User: A histidine near the end of the target chain sits against a leucine, an asparagine and a tyrosine of my 73-residue minibinder. The target is the FAD assembly factor SdhE from Rhodobacterales.

Target: MKQSSSKEPRDIREKRLRMRSMRRGTKEMDIILEGFVAMSLSNFDNGTLDEYEALLDENDQDLYQWISGQTDIPSQHTKVINLIKTYLHHKRG

Starting binder: SMKFLIRTLEEAINSGDSTTISIVLGFLENYMKKKGIDITKFKKLSKKFKEGKSLEVAKELAKLLKKIAKENQ

Structure prediction before any mutation:
């Protein structure tokens, strides 16, 4: 049996992460994350995919506070949160 | 704005962050498509960056994008 078959195919992983992005529980976070992955997810390398998946384990209140600058961003999430903030700035322009 | 995204791209180039470069290039492509800007030259050079991840190619992209931004605003 394929030992590496435990590795998820990229297209399957992207579909799963898109679904998790759309099912947050708050309308604002659903809109933000759905739009962000629609534009960005295909460009992530595997390390950034891992970081994004870890971010999705966080609750929406923490995510919103980091994105809005109300609290300091944890070091393990700095890159992905900054990418989300860049996406939001792009949408506003 | 396109200027903001180009500045963000330049910062990623200066730090050598190839993944951030790729993502910001994606935002710039989407911006230009929404504005009806011709992306033929951009796509050719962006493909070259994705293949080699050369920071020199990324610098060429930043120069091209600045020219496009000036020509369209």
């Amino acid at each position: 049996m394929k030992q590496s078959s435990s590795k998820e195919p990229r297209d399957i992983r992207e579909k799963r992460l898109r679904m998790r992005s759309m099912r947050r529980g708050t309308k604002e976070m659903d809109i933000i994350l759905e739009g962000f992955v629609a534009m960005s997810l295909s460009n992530f390398d595997n390390g950034t995919l891992d970081e994004y998946e870890a971010l999705l384990d966080e609750n929406d209140q923490d995510l919103y506070q980091w994105i809005s600058g109300q609290t300091d961003i944890p070091s393990q999430h700095t890159k992905v949160i900054n990418l989300i903030k860049t996406y939001l700035h792009h949408k506003r322009g | 704005s396109m200027k903001f995204l180009i500045r963000t791209l330049e910062e990623a180039i200066n730090s050598g962050d190839s993944t951030t470069i790729s993502i910001v290039l994606g935002f710039l492509e989407n911006y230009m498509k929404k504005k009806g800007i011709d992306i033929t030259k951009f796509k050719k050079l962006s493909k070259k960056f994705k293949e080699g991840k050369s920071l020199e190619v990324a610098k060429e992209l930043a120069k091209l994008l600045k020219k496009i931004a000036k020509e369209n605003q």

What surrounds that histidine?

Expert: It is His90, on a target helix that also presents Lys79, Leu83, Thr86, Tyr87 and His89. Target residues Met39, Ser40, Phe44 and Asp45 extend the site. All the complexes here are models, and every binding outcome is a prediction drawn from them. Each variant is compared with the template, meaning the best binder so far.

User: Tyr31, on the binder's second helix, rests against target His90. Is binding diminished in the Tyr31→Glu variant?

Expert: No, predicted binding is undiminished. Glutamate hydrogen-bonds to His90, apparently an even trade for the ring contact. The template stays.

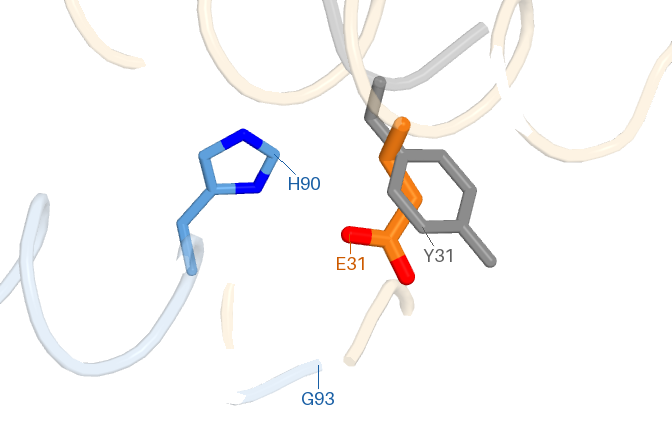
Tyr31→Glu near target His90 and Gly93, with the old side chain gray, the new one orange and target residues blue. The close-ups each come from a single predicted structure, whose polar contacts are dashed; the text goes by what most predictions agree on, which may be fewer bonds.

User: On the same helix, Thr19 hydrogen-bonds to target Asp45 and touches Lys79. Say whether Thr19→Asn hurts or helps.

Expert: Neither, by prediction. Asparagine meets target Phe44 and hydrogen-bonds to Thr48 and the Asp45 backbone. One polar arrangement seems as good as the other, so threonine stays.

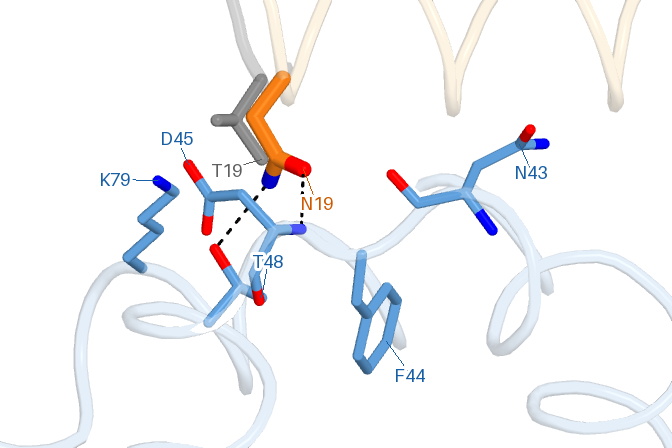
Thr19→Asn with target Phe44, Asp45 and Thr48.

User: Does Thr19→Val, at that same spot by target Asp45 and Lys79, give the target a stronger partner?

Expert: Yes, a far stronger one is predicted. Valine gives up the hydrogen bond and lies against target Asp45 and Thr48. Elsewhere, binder Ser22, Ile23 and Lys35 gain contacts with target Asn43, Ser40 and the Gly93 backbone, respectively. Valine has threonine's shape with a methyl replacing the hydroxyl, so it probably costs less to shield from water. This becomes the template.

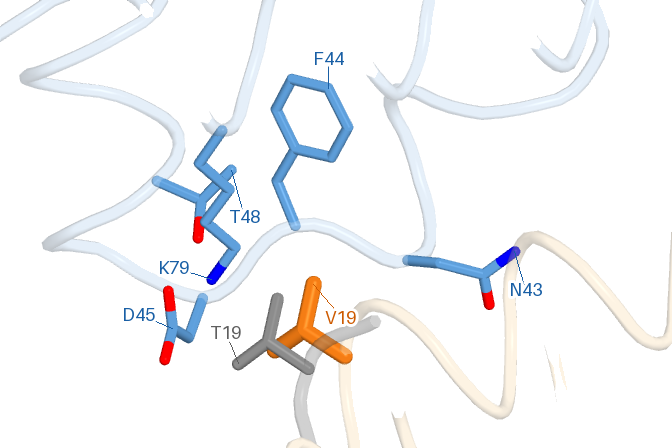
Thr19→Val with target Asp45, Thr48 and Lys79.

User: Further along the helix, Ile23 touches target Ser40, Asn43, Phe44 and Leu83, while Asn30 touches Met39 and hydrogen-bonds to His90. Does the variant with Ile23→Val and Asn30→Glu hold on as well as before?

Expert: Yes, and it is predicted to hold better. Val23 keeps all but Asn43. Glu30 retains the Met39 contact and hydrogen bond, adding a salt bridge to target Lys91. Binder Val19 now reaches target Phe44 and Lys79, though binder Lys35 loses its hydrogen bond and Lys34 sits near the like-charged Lys91. The salt bridge may help, but the mutations cannot be credited separately. Both enter the template.

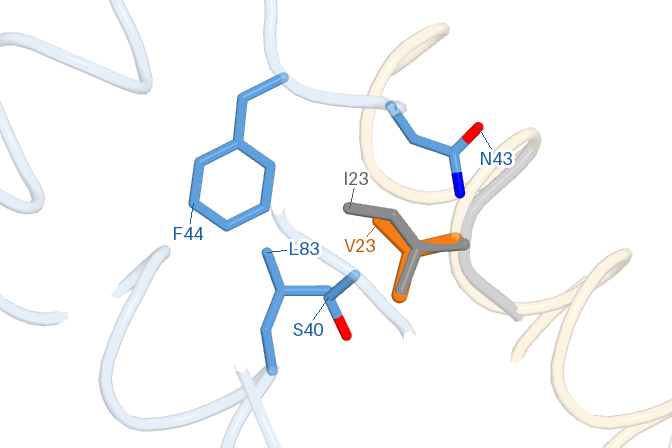
Ile23→Val with target Ser40, Asn43, Phe44 and Leu83.

User: Phe4, on the binder's first helix, lies against target Thr86 and His89. Would Phe4→Tyr bind more weakly or more strongly?

Expert: Probably neither; the predictions are roughly equal. Tyrosine touches the same residues, and its hydroxyl appears to add nothing. Phenylalanine stays.

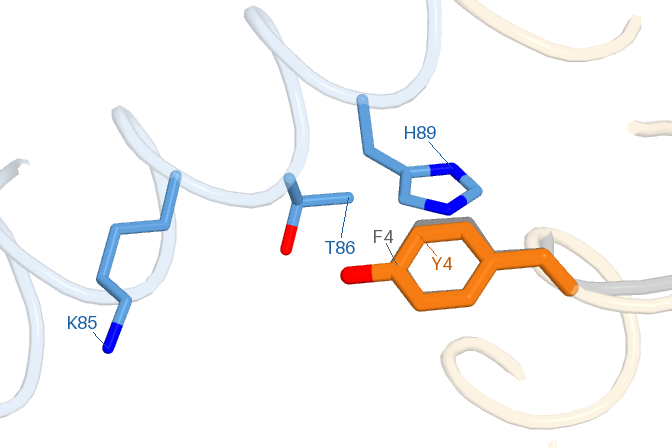
Phe4→Tyr with target Thr86 and His89.

User: Binder Glu30 touches target Met39 and bonds to His90 and Lys91. Is binding diminished by Glu30→Ile?

Expert: Yes, predicted binding is greatly diminished. Isoleucine keeps only Met39. It can form neither the hydrogen bond nor the salt bridge, which suggests that this spot needs a polar partner. Glutamate stays.

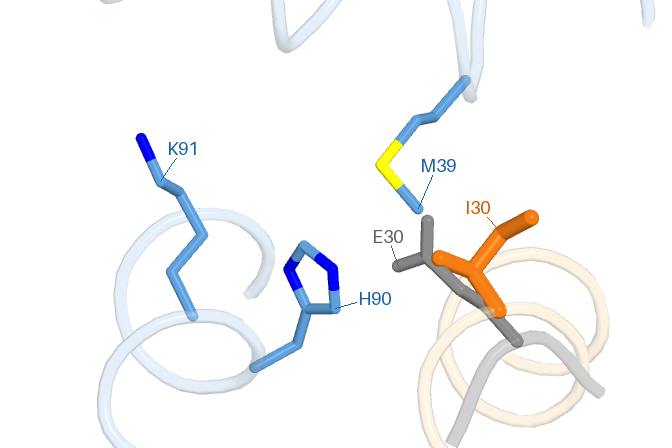
Glu30→Ile with target Met39, His90 and Lys91.

User: On the second helix, Ser22 touches target Asn43 and Val24 grazes Thr86. Say whether Ser22→Asp with Val24→Ala hurts or helps.

Expert: The pair hurts badly in the prediction and is dropped. Asp22 still meets Asn43, while Ala24 makes no lasting contact. Binder Thr8 gains a contact with Thr86, but Glu30 loses its salt bridge to target Lys91. The binder may sit differently, and either mutation could be responsible.

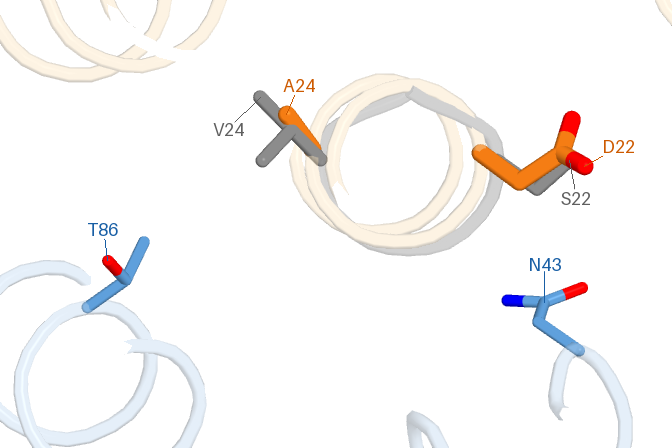
Ser22→Asp and Val24→Ala with target Asn43 and Thr86.

User: Asp17, in a binder loop, forms a salt bridge with target Lys79. Phe27, on the second helix, sits among target Met39, Thr86, Tyr87 and His90. Do Asp17→Ile and Phe27→Ile together make a stronger partner?

Expert: No, a far weaker one is predicted. The model cannot place this binder reliably, so there are no new contacts to interpret. Losing the charge pair, the broad central ring or both could be the cause. The template is unchanged.

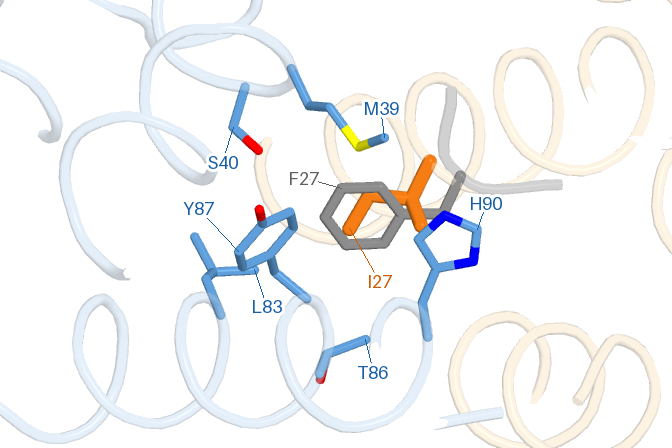
Phe27→Ile with target Met39, Thr86, Tyr87 and His90.

User: Binder Tyr31 now only brushes target His90 and Gly93. Does the Tyr31→Ser variant still hold on as well?

Expert: Yes, and predicted binding improves. Serine just skims His90, so the contacts do not explain the gain. Since glutamate was neutral here on the starting binder, small size may matter more than polarity. Ser31 joins the template.

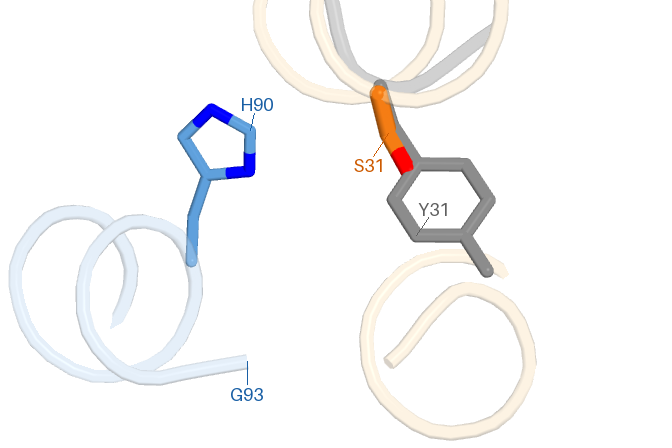
Tyr31→Ser with target His90 and Gly93.

User: In this template, Phe4 still meets target Thr86 and His89. Would Phe4→Tyr now be weaker or stronger?

Expert: Again roughly equal, by prediction. Tyrosine keeps both contacts, so either ring seems to serve. Phe4 remains.

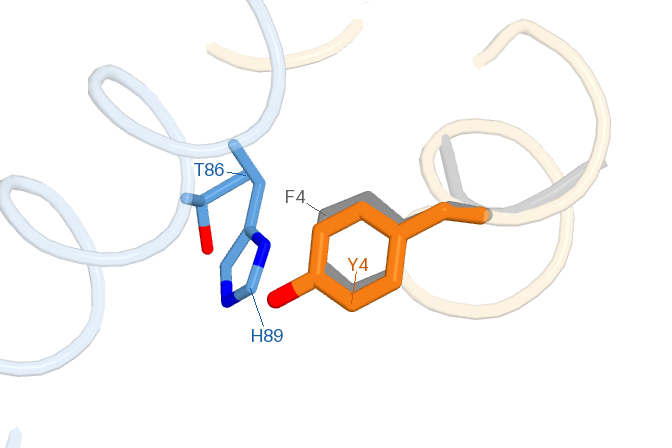
Phe4→Tyr beside target Thr86 and His89.

User: Binder Glu30 engages target Met39, His90 and Lys91, while Lys50, on the third helix, grazes target Asn43. Is binding diminished with Glu30→Tyr and Lys50→Ile?

Expert: Yes, sharply, in the prediction. Tyr30 touches Met39 and His90 without the hydrogen bond or salt bridge, and Ile50 has no persistent contact. The earlier isoleucine result points toward position 30, though Ile50 could contribute. Neither is kept.

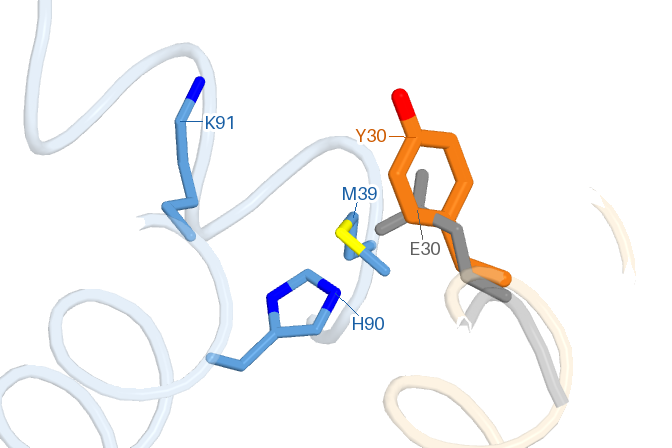
Glu30→Tyr with target Met39, His90 and Lys91.

User: Binder Asp17 pairs with target Lys79. Say whether Asp17→Leu alone hurts or helps.

Expert: It is predicted to hurt greatly. Leucine finds no stable partner, and binder Val19 also loses touch with Lys79. The salt bridge probably anchors this end of the interface, which an uncharged side chain cannot do. Aspartate stays.

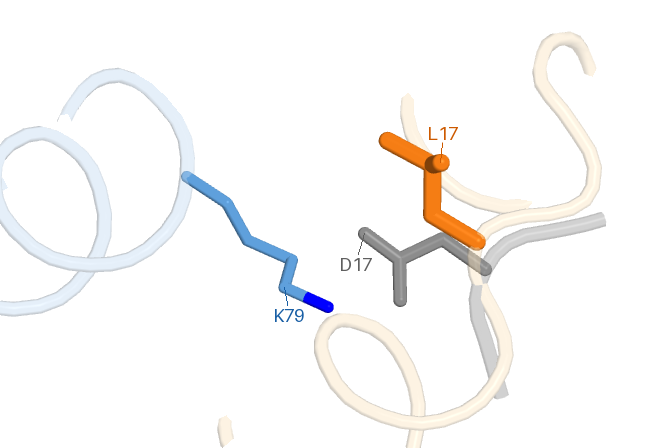
Asp17→Leu with target Lys79.

User: Binder Val23 touches target Ser40, Phe44 and Leu83, and Glu30 bonds to His90 and Lys91. Does reverting both, with Val23→Ile and Glu30→Asn, give a stronger partner?

Expert: No, a much weaker one is expected. Ile23 regains target Asn43 and Asn30 keeps the His90 hydrogen bond, but the salt bridge disappears, as does binder Val19's contact with target Lys79. This supports keeping Val23 and Glu30 as a pair, without separating their effects.

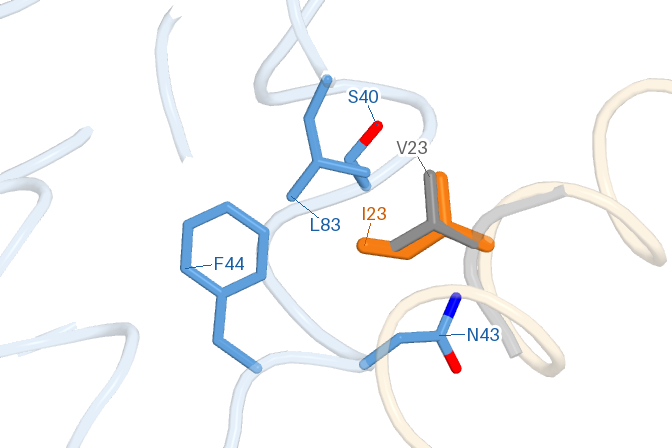
Val23→Ile with target Ser40, Asn43, Phe44 and Leu83.

User: Lys3, on the first helix, has no regular contact with the target, unlike Glu30 with its bonds to His90 and Lys91. Does the variant with Lys3→Arg and Glu30→Asp hold on as well?

Expert: Yes, about as well in the prediction. Arg3 also stays clear of the target. The shorter Asp30 keeps Met39 and the His90 hydrogen bond but lacks the salt bridge. Unless Arg3 is compensating, a negative charge with that hydrogen bond may be enough, even without direct pairing to Lys91. The template stays.

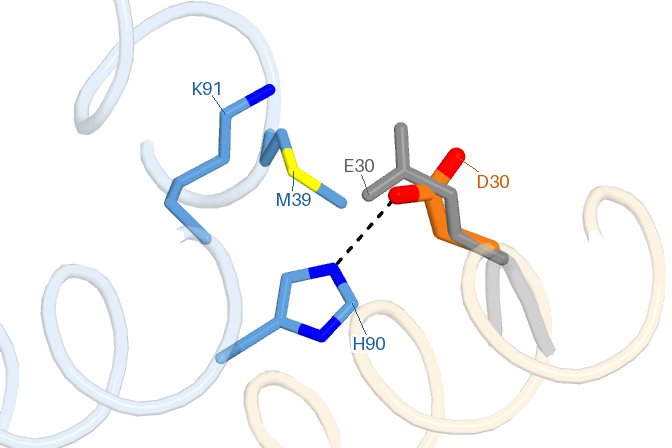
Glu30→Asp with target Met39, His90 and Lys91.

User: Binder Phe4 has its ring against target Thr86 and His89. Would Phe4→Ala be weaker or stronger?

Expert: Weaker, the model suggests. Alanine loses both contacts, presumably because a methyl cannot span the gap that phenylalanine and tyrosine fill. The ring stays.

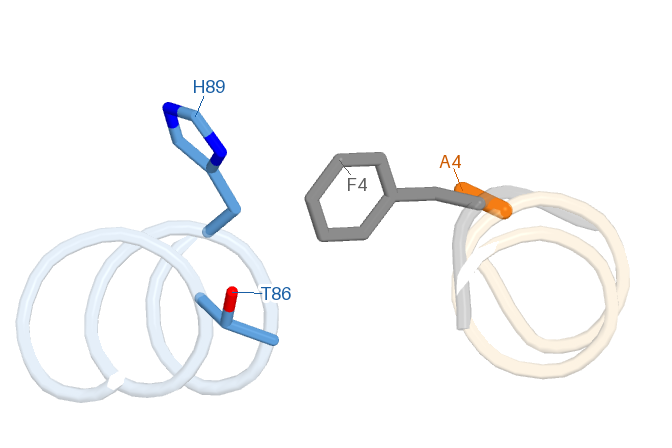
Phe4→Ala with target Thr86 and His89.

User: Besides Phe4 at Thr86 and His89, the binder has Phe27 against target Met39, Thr86, Tyr87 and His90. Is binding diminished by Phe4→Ile with Phe27→Met?

Expert: Yes, predicted binding is diminished. Ile4 reaches only His89, while Met27 keeps all its neighbors. Flat, rigid rings may cover these surfaces better than branched or flexible chains, but the loss cannot be assigned to either position. Both phenylalanines remain.

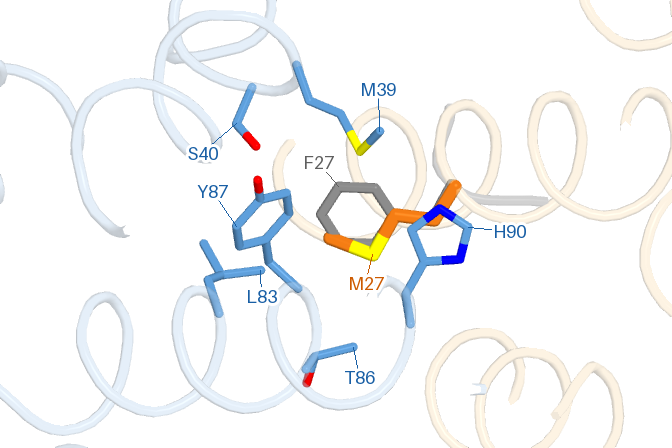
Phe27→Met with target Met39, Thr86, Tyr87 and His90.

User: Binder Val19 nestles among target Phe44, Asp45, Thr48 and Lys79. Say whether going back with Val19→Thr hurts or helps.

Expert: It hurts, by prediction. Threonine keeps those neighbors and restores the hydrogen bond to Asp45. That bond apparently does not repay the cost of taking a hydroxyl out of water, consistent with valine also outdoing asparagine. Val19 stays.

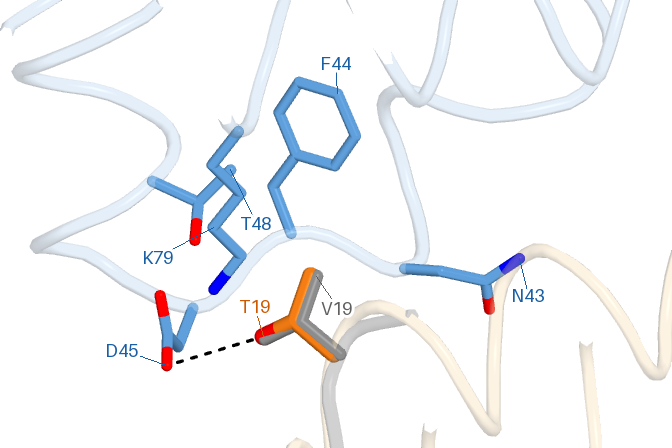
Val19→Thr with target Phe44, Asp45, Thr48 and Lys79.

User: Binder Ser22 sits against target Asn43. Does Ser22→His give the target a stronger partner?

Expert: No, a weaker one is predicted. Histidine touches the same residue, so the contacts offer no explanation. Space may be limited, which would also fit the variant containing Asp22. Serine stays.

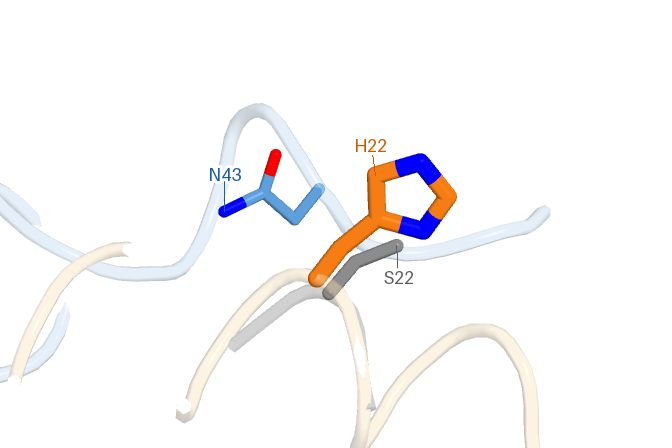
Ser22→His with target Asn43.

User: Ser1, at the binder's tip, just grazes target Gly93. Does the Ser1→Leu variant hold on as well?

Expert: No, it is predicted to hold far less well. Leucine makes only glancing contacts with target His89, His90 and Gly93, which do not account for so large a loss. Serine often stabilizes the start of a helix, and that role may be lost. Ser1 is retained.

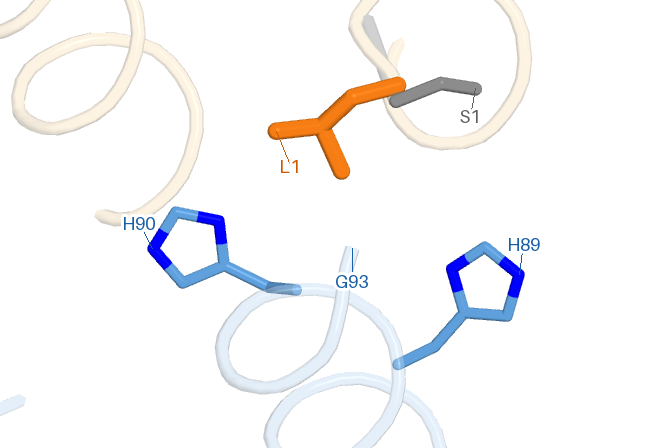
Ser1→Leu with target His89, His90 and Gly93.

User: Which design is best overall?

Expert: The template carrying Thr19→Val, Ile23→Val, Asn30→Glu and Tyr31→Ser. Its interface is modeled with confidence, and its predicted binding is far better than the starting binder's.

Final binder: SMKFLIRTLEEAINSGDSVTISVVLGFLEESMKKKGIDITKFKKLSKKFKEGKSLEVAKELAKLLKKIAKENQ

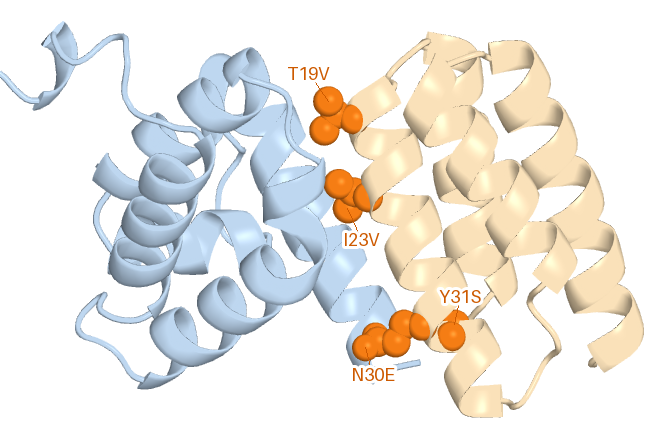
The final complex, with the target pale blue, the binder pale orange and side chains that differ from the start as orange spheres.

User: So what does this target want from a binder?

Expert: The predictions favor a nonpolar stripe along the binder's second helix, with an acidic residue near each end. Val19 fits by target Phe44 and Thr48, Val23 by Phe44 and Leu83, and Phe27 among Met39, Thr86, Tyr87 and His90, although positions 23 and 27 are never changed alone. Asp17 pairs with target Lys79, and glutamate at 30, or perhaps aspartate, faces His90 and Lys91. On the first helix, position 4 favors an aromatic ring against target Thr86 and His89, with Leu5 alongside touching His90.

Around the edges, the predictions favor serine at binder positions 1, 22 and 31. They argue against removing either acidic group, shrinking the ring at 4, adding bulk at 1 or 22, or choosing a polar residue at 19 for the sake of a hydrogen bond.